# Fitting an antibody to a DUF2726 protein from Gilliamella apicola

A lysine sits in a surface loop of this DUF2726 domain-containing protein, where both chains of an antibody Fv meet it. Structures and outcomes here are all computed, so read every effect on binding as a prediction.

Target sequence: MTKPEQILFDRLKKAYPQENYTIGYKVALNRLVKPKHPNNKKRFELSKKIGSKSIDFVITDLSSKLLFLIELDDNSHNNQNAQKRALQKNKILENAGLKLYRFNVKSMPTVDELKVLLQNKEKSISA

Starting design: VH: EVQLVESGGGLVQPGGSLRLSCAASGYTYGSPSANWVRQAPGKGLEWVGRILENVNVAQYSGKFKGRFTISADTSKNTAYLQMNSLRAEDTAVYYCARLDTYSSDSKLVWGQGTLVTVSS VL: DIQMTQSPSSLSASVGDRVTITCRSSQSLLLSDDDYLLEWYQQKPGKAPKLLIYKASSLESGVPSRFSGSGSGTDFTLTISSLQPEDFATYYCFQDFDVPYTFGQGTKVEIK

The predicted pose of the binder on its target:
């Protein structure tokens, strides 16, 4: 866990206490979404697309219901390929109905800002 | 290159309201934050607040909490500062500063500022 | 809240002088390894602030090499190695490590 990730993780623990929530770090995307297609070859191709991708932080309730996902971006490797990977990840998660929040290491959310994300899940859906 | 244009400044009476806009151009990838900074005549720079645009959540200096509201419309690449119950001491140039995430080193990009004068 | 204490509030100097401005934060500004979220801005009357230094020591593109930043933890320094006529301005340090973001009080550099 990088220093910025440690800072965000510590803030997440304060905003979403482990008595009521679980915070996953670097969760494999294939644990969050499953390809669904009647054709075996197309299911395999979709599975390869999900591949070795991971999500930086995953917040669930105690019944394992996914609440939202977080990606912490660092622009030091921002290029055309990094942007394509980010867009592909966004599409996979959107198609699965999962809410992804992206933050930059130079503008990390406060504990108070993190607390409102569950409320914003409902507002973001309406917007 | 990202460019920012503030607008909406002008003369307003005490107790009045004003909405400032910060429009970004040259941007094709989302901005993670927008900041408002002000400078009263002859005074230093003062941070007013910021919004994390992708979650539409704002934070403020305690001085402005309750009177000022920051919002964003990501479809227009524009951030807003709604100022209510204006006072003479709110007279200042208001700058927008947005995090440029397009480069490898995220840096704040500044607009040229818009003047707000609160006077009878 | 992180307080930023900038010193001096003003100074008078001649062209060619070495100028040093200091900034102290009430908390560490270390984001990671060597990355401090501390910036230095130059501002001339009627103009927006101009970024000189980011991450405490990184020179912004197009800024002359006579400007340099140094420091770590809570103590930071802006240095102008040989003051030029265009450098007479007000200088601010700024932290965007944690909300509320804060500026130093500013240092006005005037011609002697």
């Amino acid at each position: 866990m990088t220093k910025p990730e440690q800072i965000l993780f510590d803030r997440l623990k304060k905003a979403y206490p482990q008595e009521n929530y679980t915070i996953g770090y670097k969760v494999a995307l294939n644990r969050l979404v499953k390809p669904k297609h009647p054709n075996n070859k197309k299911r395999f191709e979709l599975s390869k697309k999900i591949g070795s991708k991971s999500i930086d932080f995953v917040i669930t309730d105690l019944s394992s219901k996914l609440l939202f996902l977080i990606e912490l971006d660092d622009n030091s490797h921002n290029n055309q390929n990094a942007q394509k990977r980010a867009l592909q990840k966004n599409k996979i998660l959107e198609n699965a109905g999962l809410k992804l929040y992206r933050f930059n290491v130079k503008s990390m959310p406060t504990v108070d800002e993190l607390k409102v994300l569950l409320q914003n899940k409902e507002k973001s859906i309406s917007a | 290159e990202v460019q920012l244009v503030e607008s909406g400044g002008g003369l307003v009476q005490p107790g009045g309201s004003l909405r400032l806009s910060c429009a970004a151009s040259g941007y094709t990838y989302g901005s993670p934050s927008a900041n408002w900074v002000r400078q009263a005549p002859g005074k230093g720079l003062e941070w007013v607040g910021r919004i994390l645009e992708n979650v539409n959540v704002a934070q403020y200096s305690g001085k402005f909490k309750g009177r000022f509201t920051i919002s964003a419309d990501t479809s227009k690449n524009t951030a807003y500062l709604q100022m209510n119950s204006l006072r003479a001491e709110d007279t200042a140039v208001y700058y927008c500063a947005r995090l440029d995430t397009y480069s490898s080193d995220s840096k704040l990009v500044w607009g040229q500022g818009t003047l707000v004068t609160v006077s009878s | 809240d992180i307080q930023m204490t900038q010193s001096p509030s003003s100074l008078s100097a001649s062209v060619g002088d070495r100028v040093t401005i200091t900034c102290r934060s009430s908390q560490s500004l270390l984001l990671s390894d060597d990355d401090y979220l501390l910036e230095w801005y130059q501002q001339k009357p009627g103009k927006a602030p101009k970024l000189l230094i980011y991450k405490a020591s990184s020179l912004e593109s197009g800024v002359p090499s006579r400007f340099s930043g140094s420091g770590s933890g809570t103590d930071f320094t802006l240095t102008i190695s040989s003051l030029q006529p265009e450098d007479f301005a007000t200088y601010y340090c700024f932290q965007d490590f944690d909300v509320p973001y804060t500026f130093g009080q500013g240092t006005k550099v005037e011609i002697k």

HC and LC mark the antibody's heavy and light chain residues, numbered sequentially along each chain; unmarked residues are the target's. The lysine is K106. On either side of it, HC R50 forms a salt bridge with E113 and LC D98 forms one with R11. Each candidate is built on the running best, initially the starting design, and compared with it.

## CDR-H3 and the light chain loops

The HC S106→P variant is a better predicted binder than the running best: agree or disagree? Agree, and it becomes the running best. Serine hydrogen-bonds to N75 and rests against K106, while proline packs against both. That hydrogen bond disappears, as does one from the HC S103 backbone to N75. Proline restricts backbone motion, so a firmer CDR-H3 may outweigh those losses.

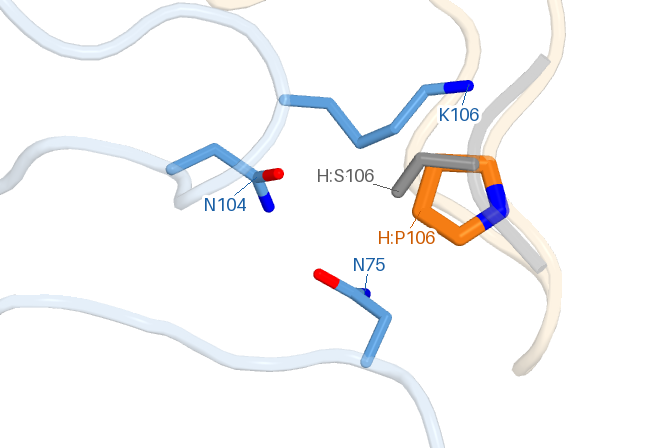
HC S106→P beside N75, N104 and K106, with the old side chain gray, the new one orange and target residues blue. Throughout, dashed lines are the polar contacts of just the one model drawn; only those that persist from model to model count as bonds in the text.

So if I introduce LC L31→R, LC S32→T and LC D98→F, does predicted binding go down? Yes, it drops sharply, and the complex cannot be modelled reliably. Beforehand, LC L31 covers P4 and V105, LC S32 touches P4, and LC D98 pairs with R11. Putting a charge on a nonpolar patch and removing a salt bridge could each hurt, but the replacements cannot be judged separately.

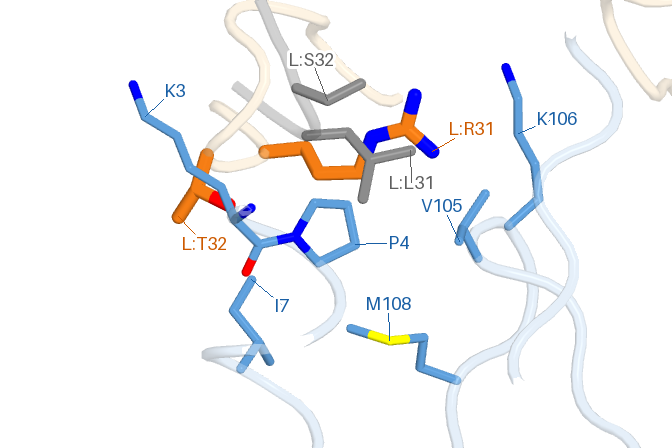
LC L31→R and LC S32→T near K3, P4, V105 and K106.

What verdict would you give LC Y101→Q? Unfavourable; predicted binding falls a long way. The tyrosine only grazes K106 and S107, glutamine makes no lasting contact, and HC T101 gains packing against N104. These small changes do not explain the drop. Perhaps the aromatic ring supports the neighbouring loops where the two chains meet.

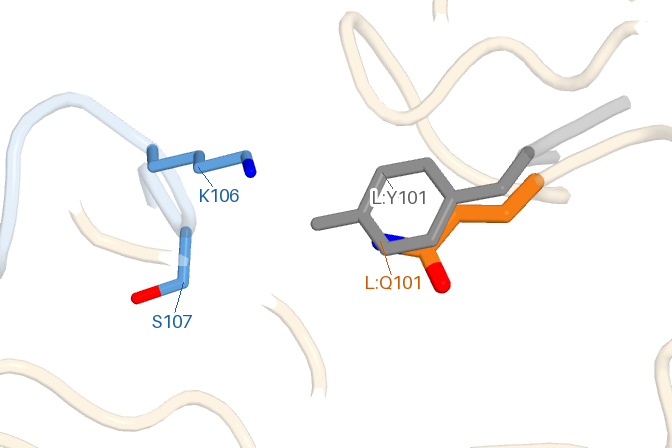
LC Y101→Q with K106 and S107.

## CDR-H2 and the E113 helix

Is it correct to say that HC R50→I outperforms the running best in the model? No, it underperforms badly and yields no dependable pose. Arginine both pairs with E113 and hydrogen-bonds to the M108 backbone. Isoleucine, shorter and nonpolar, can do neither, which probably removes an anchor.

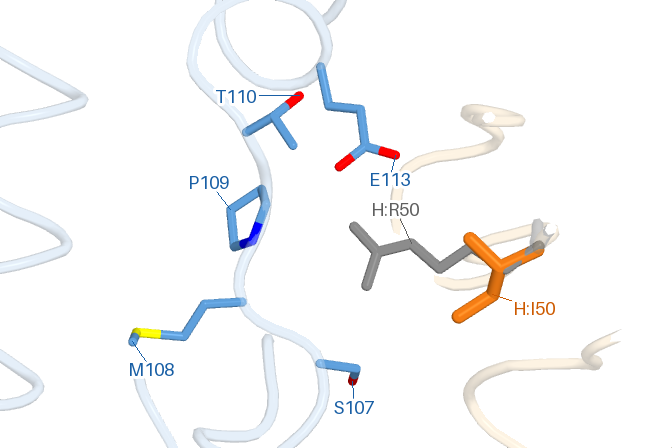
HC R50→I, laid onto the earlier design's pose, with S107, M108 and E113.

Does HC V57→I leave predicted binding better or worse? Better, and the replacement is kept. Valine lies against E113 and V116; isoleucine holds both and also reaches L117. Its extra carbon seems to cover more of the helix's hydrophobic face while preserving the branched shape.

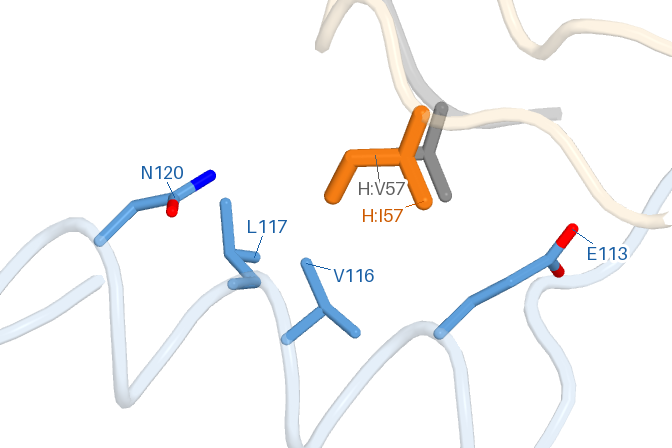
HC V57→I beside E113, V116 and L117.

How is predicted binding affected by HC L52→N, LC L30→M and LC D98→S? Negatively, by a wide margin. HC L52 packs against F103, S107, P109 and E113, whereas asparagine only skims this patch. LC position 30 trades a faint touch on I7 for one on K3, and serine at LC 98 gives up the R11 salt bridge. HC R50 gains a hydrogen bond to S107, but the lost packing and charge pairing together probably matter more.

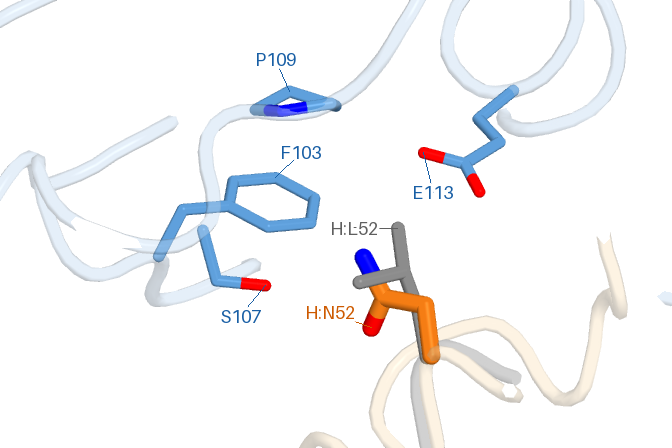
HC L52→N with F103, S107, P109 and E113.

## Around T110 and N75

The LC V99→T variant is a better predicted binder: agree or disagree? Disagree; it is about equal, and valine stays for now. The two side chains have nearly the same shape and both pack against T110, so the added hydroxyl appears to make little difference.

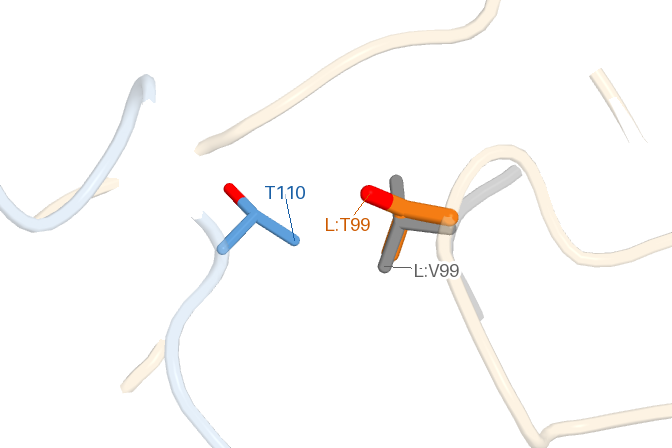
LC V99→T next to T110.

If I introduce HC S104→D, does modelled binding go down? No, it holds steady, and the running best is unchanged. Serine brushes N75 and S76, and aspartate brushes only N75. The position seems too peripheral for the new charge to find a partner.

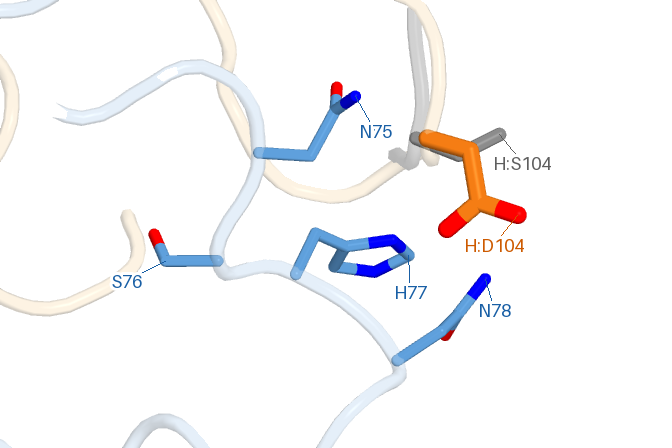
HC S104→D near N75, S76 and N78.

What is the verdict on HC Q59→H? Neutral; predicted binding is flat, so glutamine remains. It hydrogen-bonds to T110 and leans on E113, while histidine keeps only the E113 contact. The T110 bond therefore looks dispensable.

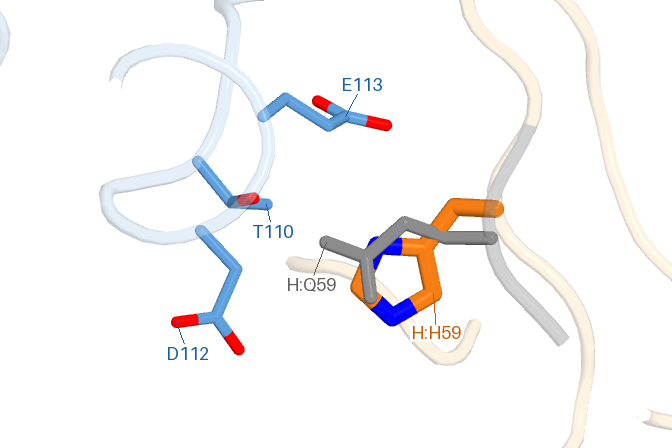
HC Q59→H with T110, D112 and E113.

## The K106 loop and its flanks

Does the candidate with HC I57→H, HC L99→Y and LC S32→Y outperform the running best? No, it is predicted to underperform. Histidine keeps E113 and V116 but loses L117, and tyrosine at HC 99 keeps K106 but loses N104. LC Y32 still touches P4 and adds packing and a hydrogen bond with D74.

Elsewhere, hydrogen bonds to S107 and N120 appear, HC Q59 replaces LC V99 in packing against T110, and HC V55 leaves the target's Y101. The new polar contacts may not repay the lost packing, though no single replacement can be blamed.

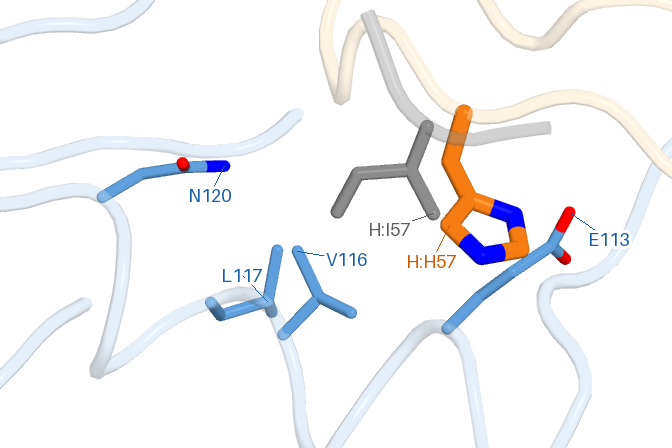
HC I57→H beside E113, V116, L117 and N120.

Do HC S103→A, LC L37→Y and LC D96→N leave predicted binding better or worse? Much worse. Alanine loses serine's faint contact with N75, and tyrosine exchanges leucine's packing on K106 for a hydrogen bond to the V105 backbone. Asparagine cannot keep the salt bridge from LC D96 to K106, and the one from LC E39 vanishes too. LC L31 also leaves V105, while LC S32 shifts from P4 to K3. Stripping the lysine of both acidic partners is a plausible cause, although this candidate does not isolate it.

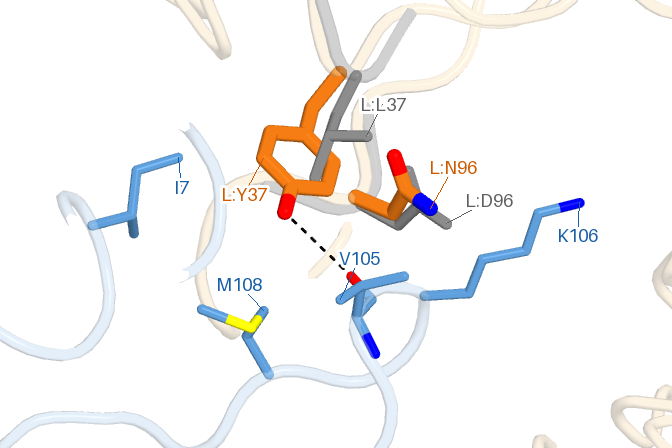
LC L37→Y and LC D96→N with V105 and K106, the old binder laid onto the new pose.

How does HC P106→W affect predicted binding? Negatively, so proline stays. In this comparison proline packs only against N75. Tryptophan spreads over D74, N75, V105 and K106, with hydrogen bonds to D74 and, through backbone, to K106. HC Y29 gains contact with Q83, while HC T101 loses its backbone bond to N75. The richer contacts do not account for the decline; as with serine, the loop may miss proline's rigidity.

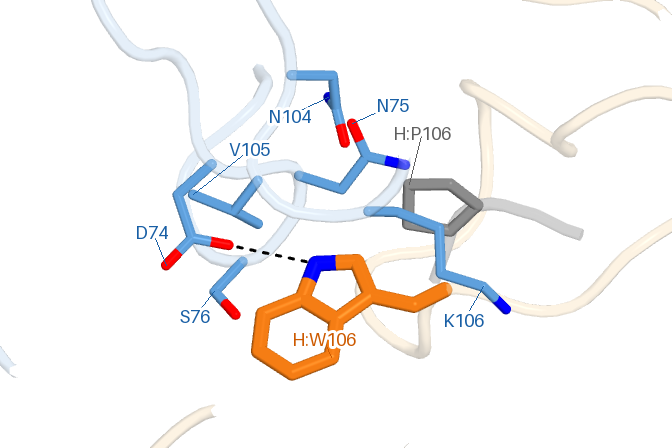
HC P106→W among D74, N75, V105 and K106.

## From E113 across to P4

The HC R50→H variant is a better predicted binder: agree or disagree? Disagree; it fares far worse, with no trustworthy pose. Histidine is polar, but it is shorter than arginine and mostly uncharged at neutral pH. Like isoleucine, it probably cannot both pair with E113 and reach the M108 backbone.

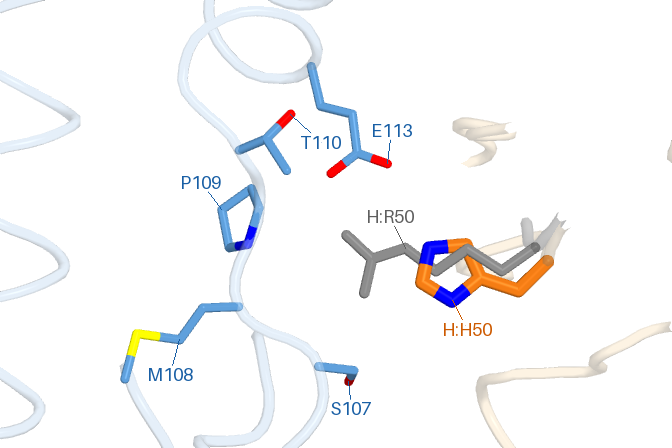
HC R50→H, laid onto the earlier design's pose, with M108, T110 and E113.

If I introduce HC Q59→N, LC L31→I and LC V99→T, does predicted binding go down? No, it goes up, and all three are carried forward. Asparagine still packs against E113 and moves its hydrogen bond there from T110. Isoleucine keeps V105 but releases P4, and threonine stays on T110.

New hydrogen bonds join HC R50 to the S107 backbone and the LC F97 backbone to R11, while packing fades between HC L52 and F103 and between LC S32 and P4. The threonine was neutral alone, so the gain may come from the other replacements or from the combination settling the interface slightly differently.

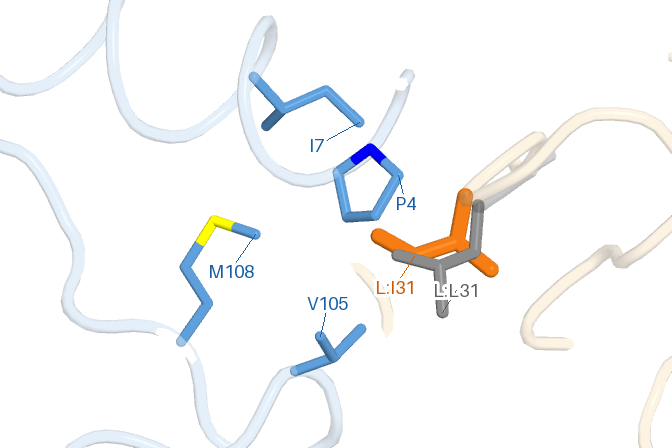
LC L31→I with P4, I7, V105 and M108.

What verdict would you give HC T101→N, LC I31→V and LC S32→N? Strongly unfavourable; predicted binding goes down. HC 101 swaps a light touch on N104 for a backbone hydrogen bond to N75. Valine keeps isoleucine's contact with V105, and LC N32 packs against P4 where serine merely grazed K3 and P4. Nothing in these contacts explains so large a loss.

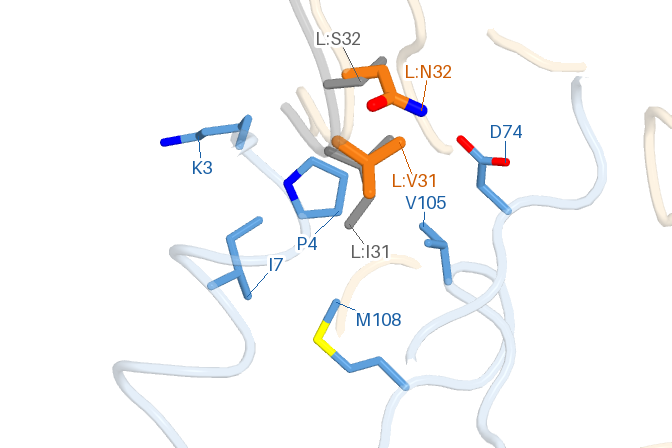
LC I31→V and LC S32→N near K3, P4 and V105.

Is it correct that HC T101→Q, LC S32→L and LC F97→Q together outperform the running best? No, the prediction is much poorer. HC Q101 likewise trades N104 for a backbone bond to N75, and LC L32 settles on P4 and V105 as LC I31 loses V105. LC Q97 gives up phenylalanine's packing on I7 and its backbone bond to R11. The bond from HC R50 to S107 and the salt bridge from LC E39 to K106 also go, suggesting a disturbance across the site.

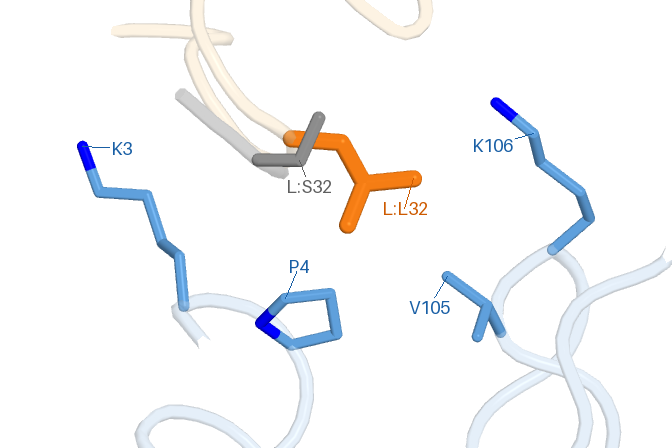
LC S32→L with K3, P4, V105 and K106.

## The whole interface

The best design overall carries HC V57→I, HC Q59→N, HC S106→P, LC L31→I and LC V99→T. It is predicted to bind far better than the start, with a confidently modelled interface.

Final design: VH: EVQLVESGGGLVQPGGSLRLSCAASGYTYGSPSANWVRQAPGKGLEWVGRILENVNIANYSGKFKGRFTISADTSKNTAYLQMNSLRAEDTAVYYCARLDTYSSDPKLVWGQGTLVTVSS VL: DIQMTQSPSSLSASVGDRVTITCRSSQSLLISDDDYLLEWYQQKPGKAPKLLIYKASSLESGVPSRFSGSGSGTDFTLTISSLQPEDFATYYCFQDFDTPYTFGQGTKVEIK

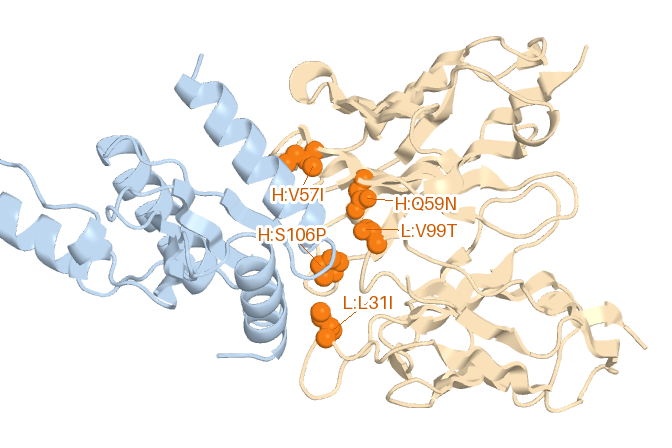
The final complex, target pale blue and binder pale orange, with side chains that differ from the start as orange spheres.

The predictions favour a binder that answers three target charges. E113 takes arginine at HC 50, which also bonds to the S107 and M108 backbone, with HC N59 alongside. K106 takes the acids LC E39 and LC D96, and R11 takes LC D98, though the evidence for these acids comes from contacts and grouped replacements.

Around those pairs, the models favour compact nonpolar side chains: HC I57 on V116 and L117, HC V55 on the target's Y101 and F103, HC L52 on P109, and LC I31 on V105. LC F97 covers I7, while HC L99 and HC P106 flank K106. HC 104 and LC 99 tolerate the small changes tried.

The predictions argue against replacing HC R50, removing the acids, or exchanging LC Y101 for glutamine despite its slight contact. They also discourage adding bulk merely to gain contacts, as with tryptophan at HC 106.